User: Here is a bacterial toxin, or possibly one domain of it: MRYQVSVQFEFDPGKSDSNKTKHGINFVEAQALWKSKHVLLGAKGALEKRYLIIGRIGGEYWSAIITYRGAAIRIISVRKSTAIEIEAYAKIAG

And here is the starting nanobody: QVQLQESGGGLVQAGGSLRLSCAVSGSFDSIILMGWYRQAPGKQREFVASITSDGGTDYRDSVKGRFTISRDNAKNTVYLQMNSLKPEDTAVYYCNADVLYRGRGGGIDEYWGQGTQVTVSS

Co-folded model of the target and the binder:
């Protein structure tokens, strides 16, 4: 018998659709960031903690802004990574 | 380092409007998120609104439809347009920024402004 606590995601479906139009990825597709090598960056001391997750999907680097709601991950926005974000990924993951 | 300067606070009657500004200055590589928090007397500081570098926004439920966050990337300035103000919006409003620096092992530094008082009278 095996028990797993899977990662749960939440997001605004309308924002997910808009993100697909603007950036070419919706928040369902963006969940792939958690399934492969990624880095998670967060500012210490924030009252509502927000994190930048950087990883690869299909050979492209993607960056997402997320927050936690209890155990769930709330996806706020996703876009292609900037050069500085790719540099940060390489330093942490390399 | 980054400095945040808020402006635009003041006294306004219920139903009125105010526009807060937060100008970012100093040395930084990338501002990935900016936002507004507020703190009323005797209460904890609470999230109001945030905006990502690519324009994605998020709001506290109690201000949705009344408050609008926006940014001018050329000026490194974030605005909070507050409409239909209520007495419960009375608080010190703080600007906040999350900054990613090159060569820091990928750390994010958090910065706060000094705050600007908003008082909504009935």

How does it sit on the toxin?

Model: All structures and binding effects here are computed, not measured. Numbering runs sequentially along each chain, without an antibody scheme.

In CDR1, Ile32 and Leu33 rest on the toxin's Leu52 and Arg50. CDR2 meets a largely basic surface, where Ser53 hydrogen-bonds to the toxin's Arg79 and Asp58 pairs with its Arg74. In CDR3, Leu100 and Arg102 lie against the toxin helix carrying Ile84, and Ile108 covers toxin residues Leu41 to Ala43.

User: Which better describes the p.Gly107Val candidate: a stronger predicted binder than the start, or a weaker one?

Model: A stronger one, so it becomes the working design. Neither glycine nor valine at this CDR3 position keeps steady contact with the toxin. Framework residue Phe47 gains a backbone hydrogen bond to the toxin's Glu48, although the binder's Lys64 approaches the like-charged toxin Arg74. Valine may help indirectly by stiffening the loop.

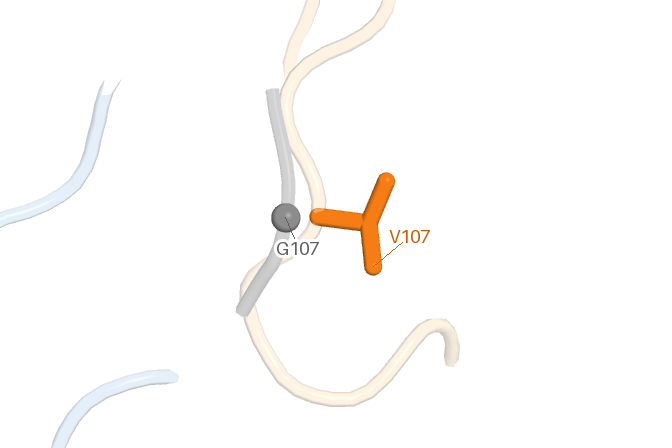
The p.Gly107Val site has no toxin residue close enough to draw; close-ups show old side chains in gray, new ones in orange and toxin residues in blue. Only one of the repeated predictions is pictured each time, with dashes for its possible hydrogen bonds; the text goes by what most predictions agree on, which may be fewer bonds.

User: What do p.Ser53Asp, p.Gly56Ser, p.Gly105Leu and p.Ile108Leu together do to predicted affinity?

Model: They raise it, and all four enter the working design. In CDR2, Asp53 turns the hydrogen bond with the toxin's Arg79 into a salt bridge, despite the nearby toxin Glu85, while Ser56 remains peripheral. In CDR3, Leu105 lies across the toxin's Ile84, Glu87, Ala88 and Lys91, a helix that glycine only grazed. Leu108 keeps isoleucine's contacts and adds a backbone hydrogen bond to the toxin's Gly42. No single edit can take the credit.

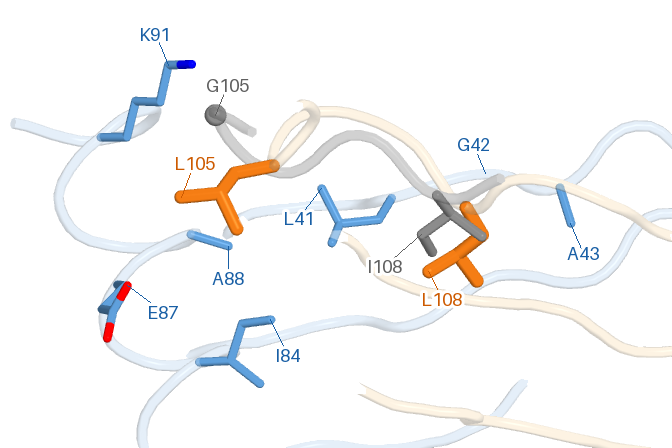
Edits p.Ile108Leu and p.Gly105Leu with toxin Leu41 to Ala43, Ile84, Glu87, Ala88 and Lys91.

User: Is p.Ile32Phe predicted to bind more weakly than the working design, or more strongly?

Model: More weakly, most likely. The ring keeps this CDR1 position against the toxin's Leu52 and also reaches Ile65, but the binder's Leu108 loses its backbone bond to Gly42. The added bulk may shift how the nanobody sits.

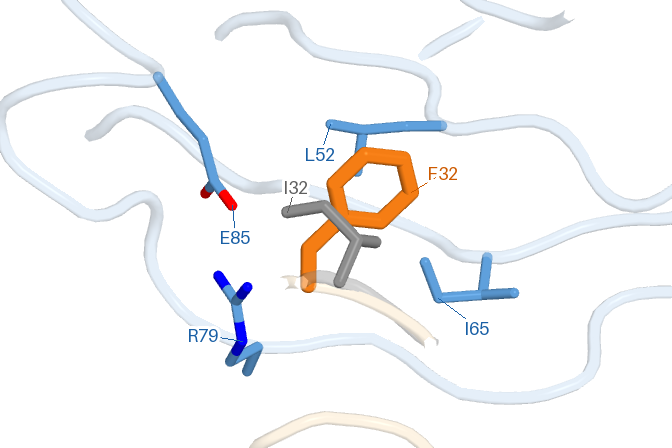
Edit p.Ile32Phe with toxin Leu52, Ile65, Arg79 and Glu85.

User: If we introduce p.Asp58Ala, should we expect the binder to improve?

Model: No, expect a large decline. In the working design, Asp58 forms salt bridges with the toxin's Lys15 and Arg74, whereas alanine makes no lasting contact. This basic patch appears to need an acidic partner.

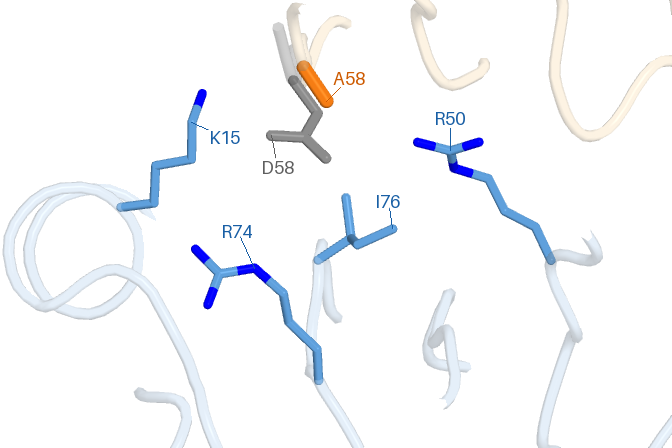
Edit p.Asp58Ala with toxin Lys15, Arg50, Arg74 and Ile76.

User: Does p.Leu100Phe count as a predicted gain in binding?

Model: No, it is a predicted loss. Leucine fits against the toxin's Leu41, Ile84 and Glu85, and phenylalanine adds Leu52 and Ala88. However, the binder's Leu108 loses both its bond to Gly42 and its contact with Ala43, which suggests that the ring crowds this part of CDR3.

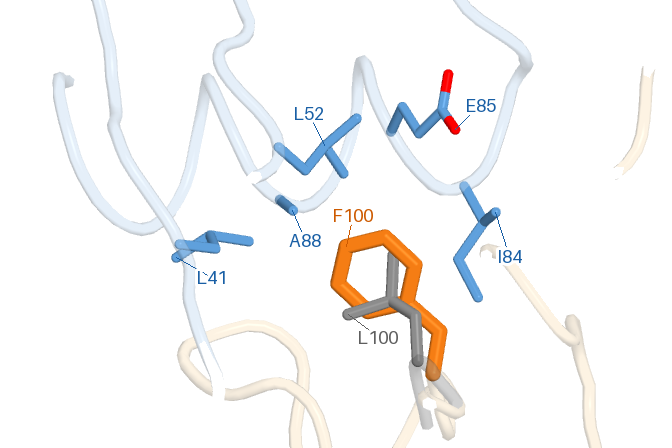
Edit p.Leu100Phe with toxin Leu41, Leu52, Ile84, Glu85 and Ala88.

User: Is p.Leu108His predicted to bind worse than the working design?

Model: Yes, far worse. Histidine gives up leucine's hold on toxin residues Leu41 to Ala43, including the backbone bond. The binder's Val107 and Asp109 take over some of that surface, but Leu105 comes away from much of the toxin helix. A polar ring seems ill suited to this nonpolar patch.

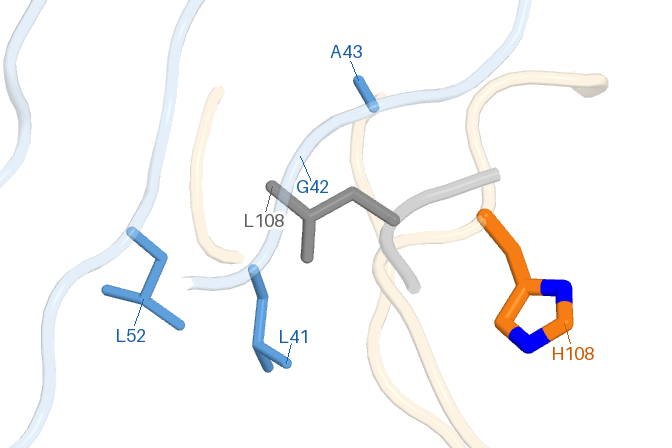
Edit p.Leu108His with toxin Leu41, Gly42, Ala43 and Leu52.

User: Which describes p.Arg102Pro in the predictions, a stronger binder or a weaker one?

Model: A weaker one. Proline still touches the toxin's Ile84 and Glu87 but cannot form arginine's salt bridge with Glu87. The binder's Leu100 and Leu108 find new contacts, while its Asp29 and Leu105 slip off Ile84. Both the missing charge and proline's constrained backbone could contribute.

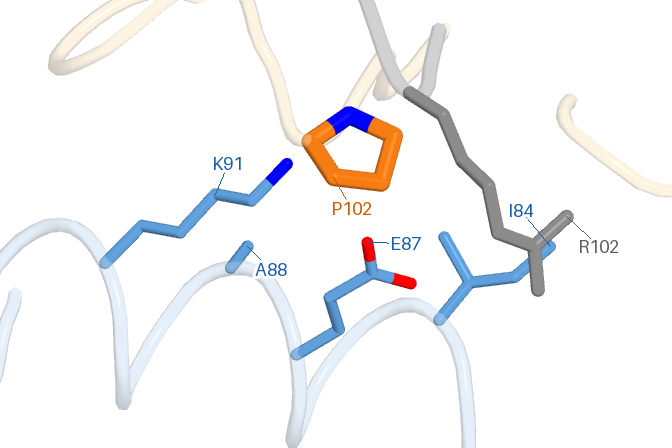
Edit p.Arg102Pro with toxin Ile84, Glu87, Ala88 and Lys91.

User: What do p.Thr52Val and p.Asp58Glu do to computed affinity?

Model: They leave it about the same, so neither is kept. Valine, similar in shape to threonine, still rests on the toxin's Ile65. Glutamate preserves the salt bridges to toxin Lys15 and Arg74 and extends to Arg69 and Ile76. Set beside the alanine result, this suggests that charge matters more than length at position 58, though the paired edits could offset each other.

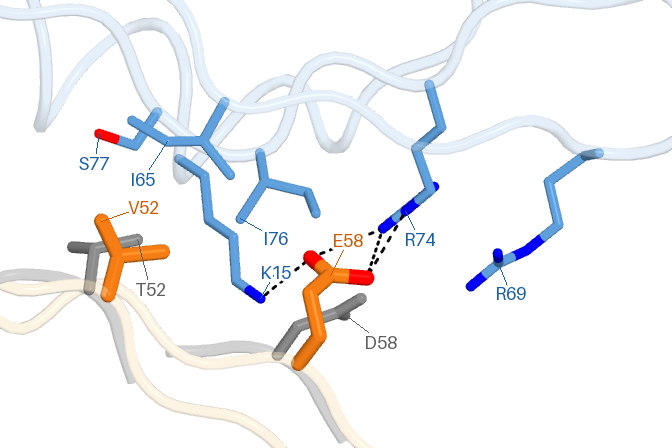
Edits p.Asp58Glu and p.Thr52Val with toxin Lys15, Ile65, Arg69, Arg74 and Ile76.

User: Would p.Ile32Leu with p.Arg102Gly give weaker or stronger predicted binding?

Model: Much weaker. Leu32 keeps the contact with the toxin's Leu52, but Gly102 only brushes the helix and loses the Glu87 salt bridge. The binder's Leu105 also loosens, and its Asp58 parts from toxin Arg74. Losing arginine is a plausible cause, given the proline result, but neither edit is isolated.

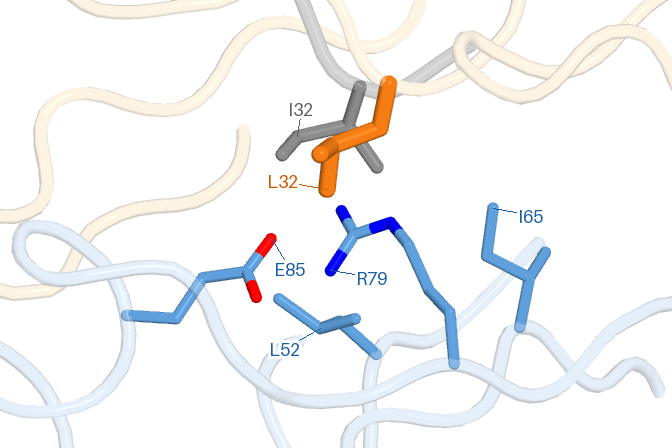
Edit p.Ile32Leu with toxin Leu52, Ile65, Arg79 and Glu85.

User: Should we expect improvement from p.Leu33Arg, p.Thr57Arg, p.Asp98Ser and p.Leu108Asp?

Model: No, expect a steep decline. The candidate has no reliable pose, so only the old contacts can guide us. The binder's Leu33 and Asp98 both engage the toxin's Arg50, and these edits put a like charge beside it while removing its acidic partner. Arg57 could similarly repel toxin Lys15, and Asp108 brings charge to a nonpolar patch.

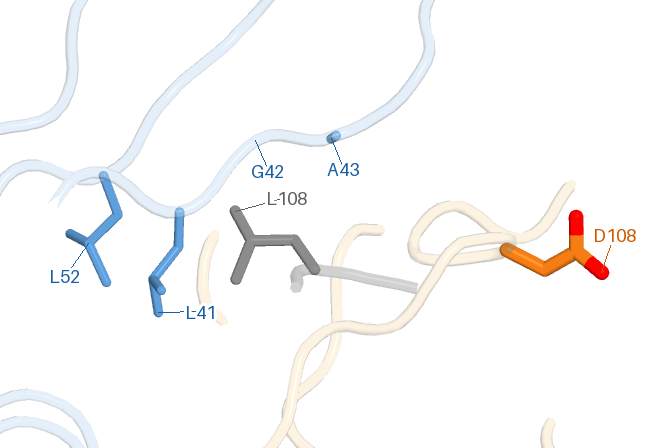
Edit p.Leu108Asp, laid onto the working design's pose, with toxin Leu41 to Ala43 and Leu52.

User: Do p.Thr52Asp, p.Asp58Lys, p.Asp98Thr and p.Leu105Met amount to a predicted gain?

Model: No, a large predicted loss, with no dependable placement on the toxin. Lys58 reverses the charge facing toxin Lys15 and Arg74, Thr98 forfeits the Arg50 salt bridge, and Asp52 puts an acid where threonine meets Ile65. Any of these could hurt, so we learn little about methionine as a replacement for Leu105 on the helix.

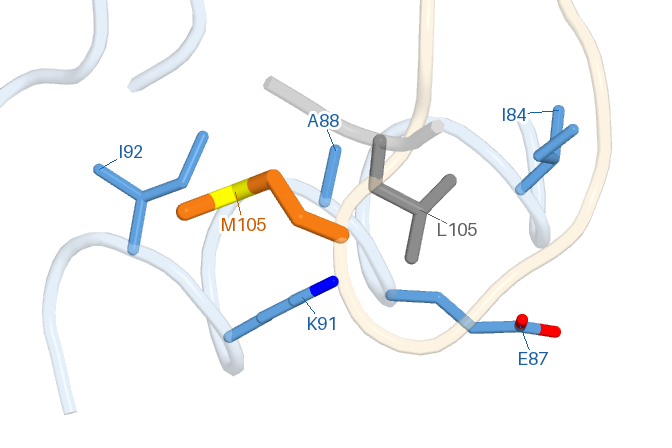
Edit p.Leu105Met, placed on the working design's pose, with toxin Ile84, Glu87, Ala88, Lys91 and Ile92.

User: Is a candidate with p.Ile32His, p.Asp54Gln, p.Gly106Trp and p.Glu110Tyr a worse predicted binder?

Model: Yes, much worse, and its position on the toxin is uncertain. In the working design, Ile32 touches the toxin's Leu52, Asp54 hydrogen-bonds to its Lys22 and His23, and Glu110 pairs with its Arg50. Removing both acids and adding bulk at the peripheral Gly106 may be too disruptive, but the effects cannot be separated.

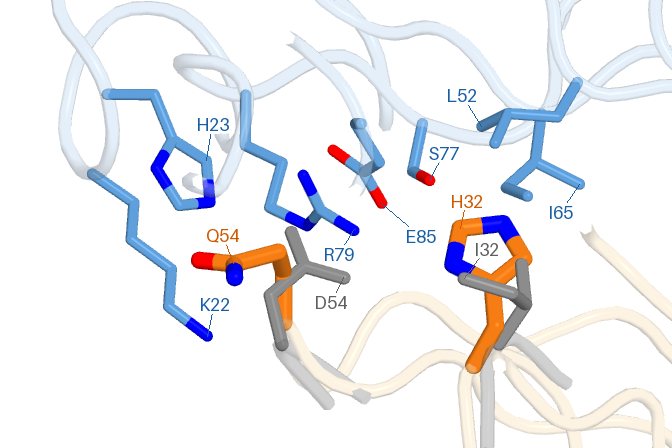
Edits p.Ile32His and p.Asp54Gln, overlaid on the working design's pose, with toxin Lys22, His23, Leu52, Ile65 and Arg79.

User: Do p.Thr52Tyr and p.Leu100Met make a stronger predicted binder or a weaker one?

Model: A weaker one. Tyr52 adds the toxin's Ile76 to its Ile65 contact, while Met100 trades toxin Leu41 for Ala88. CDR2 gains hydrogen bonds to toxin Ser77, but the binder's Asp29 leaves Ile84 and its Leu108 again loses the Gly42 bond. The new contacts apparently fail to compensate.

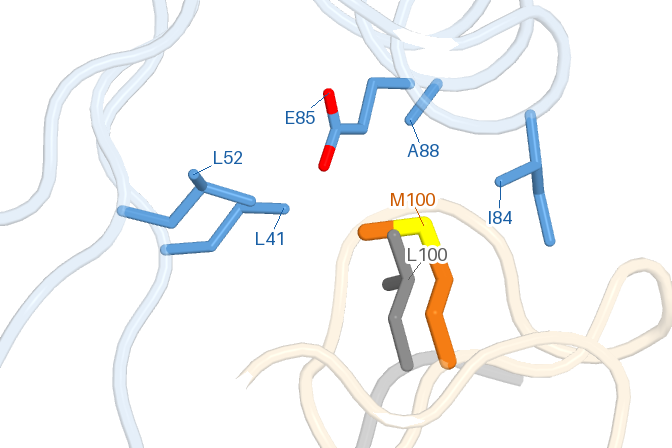
Edit p.Leu100Met with toxin Leu41, Leu52, Ile84, Glu85 and Ala88.

User: What happens to predicted affinity with p.Ile32Leu, p.Leu100Asp, p.Tyr101Phe and p.Leu105Ile?

Model: It falls sharply, and no trustworthy pose emerges. Three edits are chemically conservative, whereas Asp100 places a negative charge where leucine meets the toxin's Leu41, Ile84 and acidic Glu85. That makes it the natural suspect, although Leu32 also appears in an earlier candidate with a steep decline.

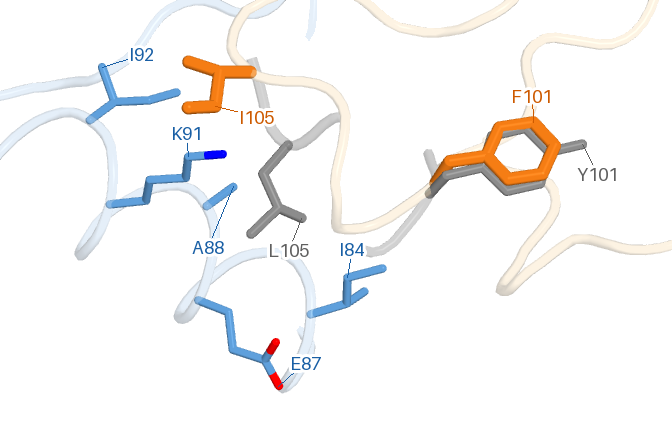
Edits p.Leu105Ile and p.Tyr101Phe, set on the working design's pose, with toxin Ile84, Glu87, Ala88, Lys91 and Ile92.

User: Would p.Ile32Trp be expected to weaken binding or strengthen it?

Model: Weaken it, most likely. Tryptophan spreads beyond the toxin's Leu52 onto Tyr51 and Ile65, yet the binder's Leu108 loses its Gly42 bond, just as with phenylalanine. Both results suggest that a large ring here gains local contact at the expense of CDR3's fit.

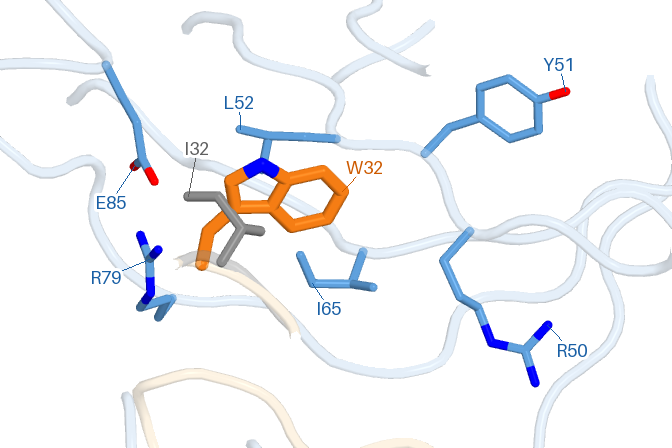
Edit p.Ile32Trp with toxin Arg50, Tyr51, Leu52 and Ile65.

User: If we introduce p.Ile32Phe, p.Asp54Gly, p.Arg102Phe and p.Leu108Ile, should the binder improve?

Model: No, expect a large decline, with no convincing pose. Phe32 is already unfavorable alone. Gly54 removes the side chain facing the toxin's His23 and Arg79, Phe102 cannot pair with its Glu87, and Ile108 restores a residue that lacks the Gly42 bond in the starting design. Several costs may be accumulating.

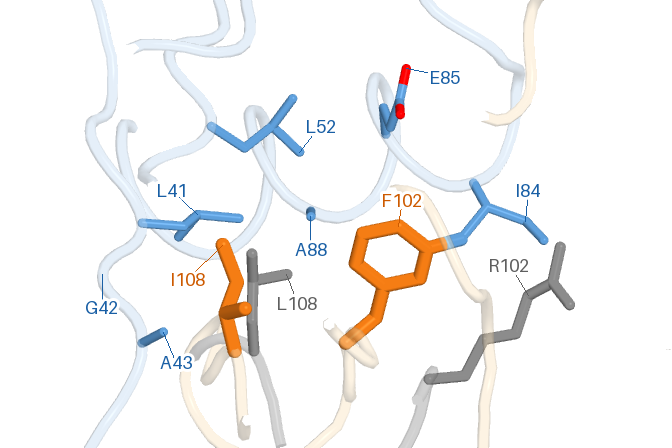
Edits p.Leu108Ile and p.Arg102Phe with toxin Leu41 to Ala43, Leu52, Ile84, Glu85 and Ala88.

User: Should p.Leu33Ile with p.Gly55Ser be considered a predicted gain?

Model: Yes, it gains predicted binding, and both edits join the working design. In CDR1, Ile33 leans on the toxin's Arg50 as leucine does. In CDR2, Ser55, like glycine, only skims toxin Lys22. The contacts do not explain the improvement or show which edit matters.

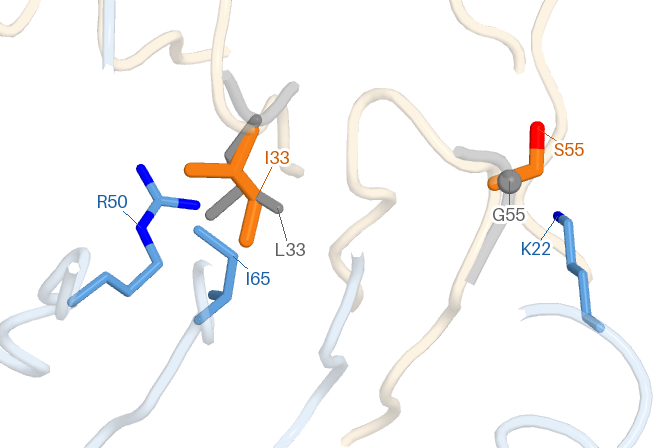
Edits p.Leu33Ile and p.Gly55Ser with toxin Lys22, Arg50 and Ile65.

User: Is p.Gly106Glu predicted to bind worse than this working design?

Model: No, about equally, and it is not carried forward. Where glycine makes only glancing contact, glutamate lies against the toxin's Lys91 and Ile92 and forms a salt bridge with Lys91. Elsewhere, the binder's Asp54 gains a bond to toxin Ser77 and its Phe47 loses packing against toxin Glu48. The new charge pair may be too exposed to water to add much.

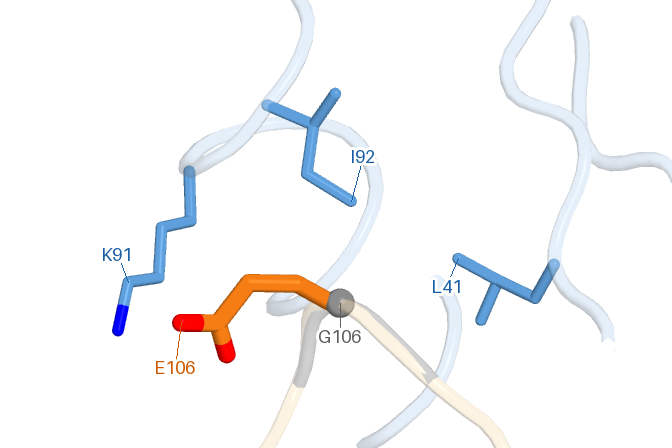
Edit p.Gly106Glu with toxin Leu41, Lys91 and Ile92.

User: Which design comes out best overall?

Model: The one carrying p.Leu33Ile, p.Ser53Asp, p.Gly55Ser, p.Gly56Ser, p.Gly105Leu, p.Gly107Val and p.Ile108Leu. It is predicted to bind far better than the start, with a confidently modelled interface.

Its sequence is: QVQLQESGGGLVQAGGSLRLSCAVSGSFDSIIIMGWYRQAPGKQREFVASITDDSSTDYRDSVKGRFTISRDNAKNTVYLQMNSLKPEDTAVYYCNADVLYRGRLGVLDEYWGQGTQVTVSS

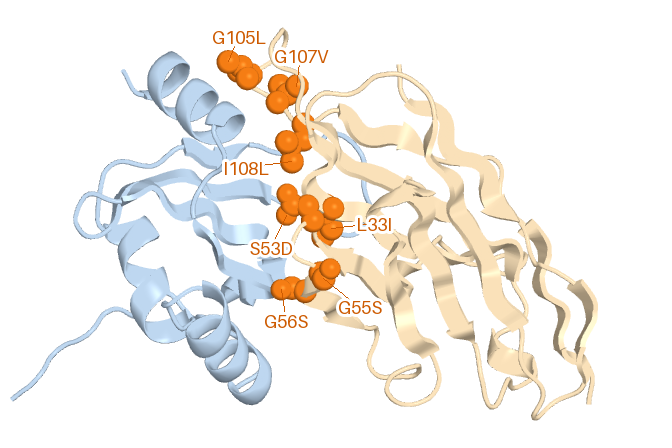
The final complex, with the toxin in pale blue, the nanobody in pale orange and side chains that differ from the start as orange spheres.

User: So what does this toxin want from a binder?

Model: The predictions favor acidic side chains facing its basic residues. The clearest case is binder position 58, near toxin Lys15, Arg69 and Arg74, where aspartate serves well and glutamate seems tolerated. The binder's Asp53 and Asp98 pair with toxin Arg79 and Arg50, though neither is tested alone. On the toxin helix, Glu87 favors an opposite charge from the binder's Arg102.

The nonpolar surfaces favor medium-sized aliphatic residues: binder Ile32 against toxin Leu52, Leu100 against Leu41 and Ile84, Leu105 along the helix, and Leu108 over Leu41 to Ala43. Valine is preferred to glycine at binder position 107, even without direct contact.

The predictions argue against aromatic rings at binder positions 32 and 100, histidine at 108, and removing the charge at 58 or 102. Extra local contact is a poor guide here, since several bulkier candidates touch more of the toxin yet lose Leu108's backbone bond to Gly42 and have weaker predicted binding.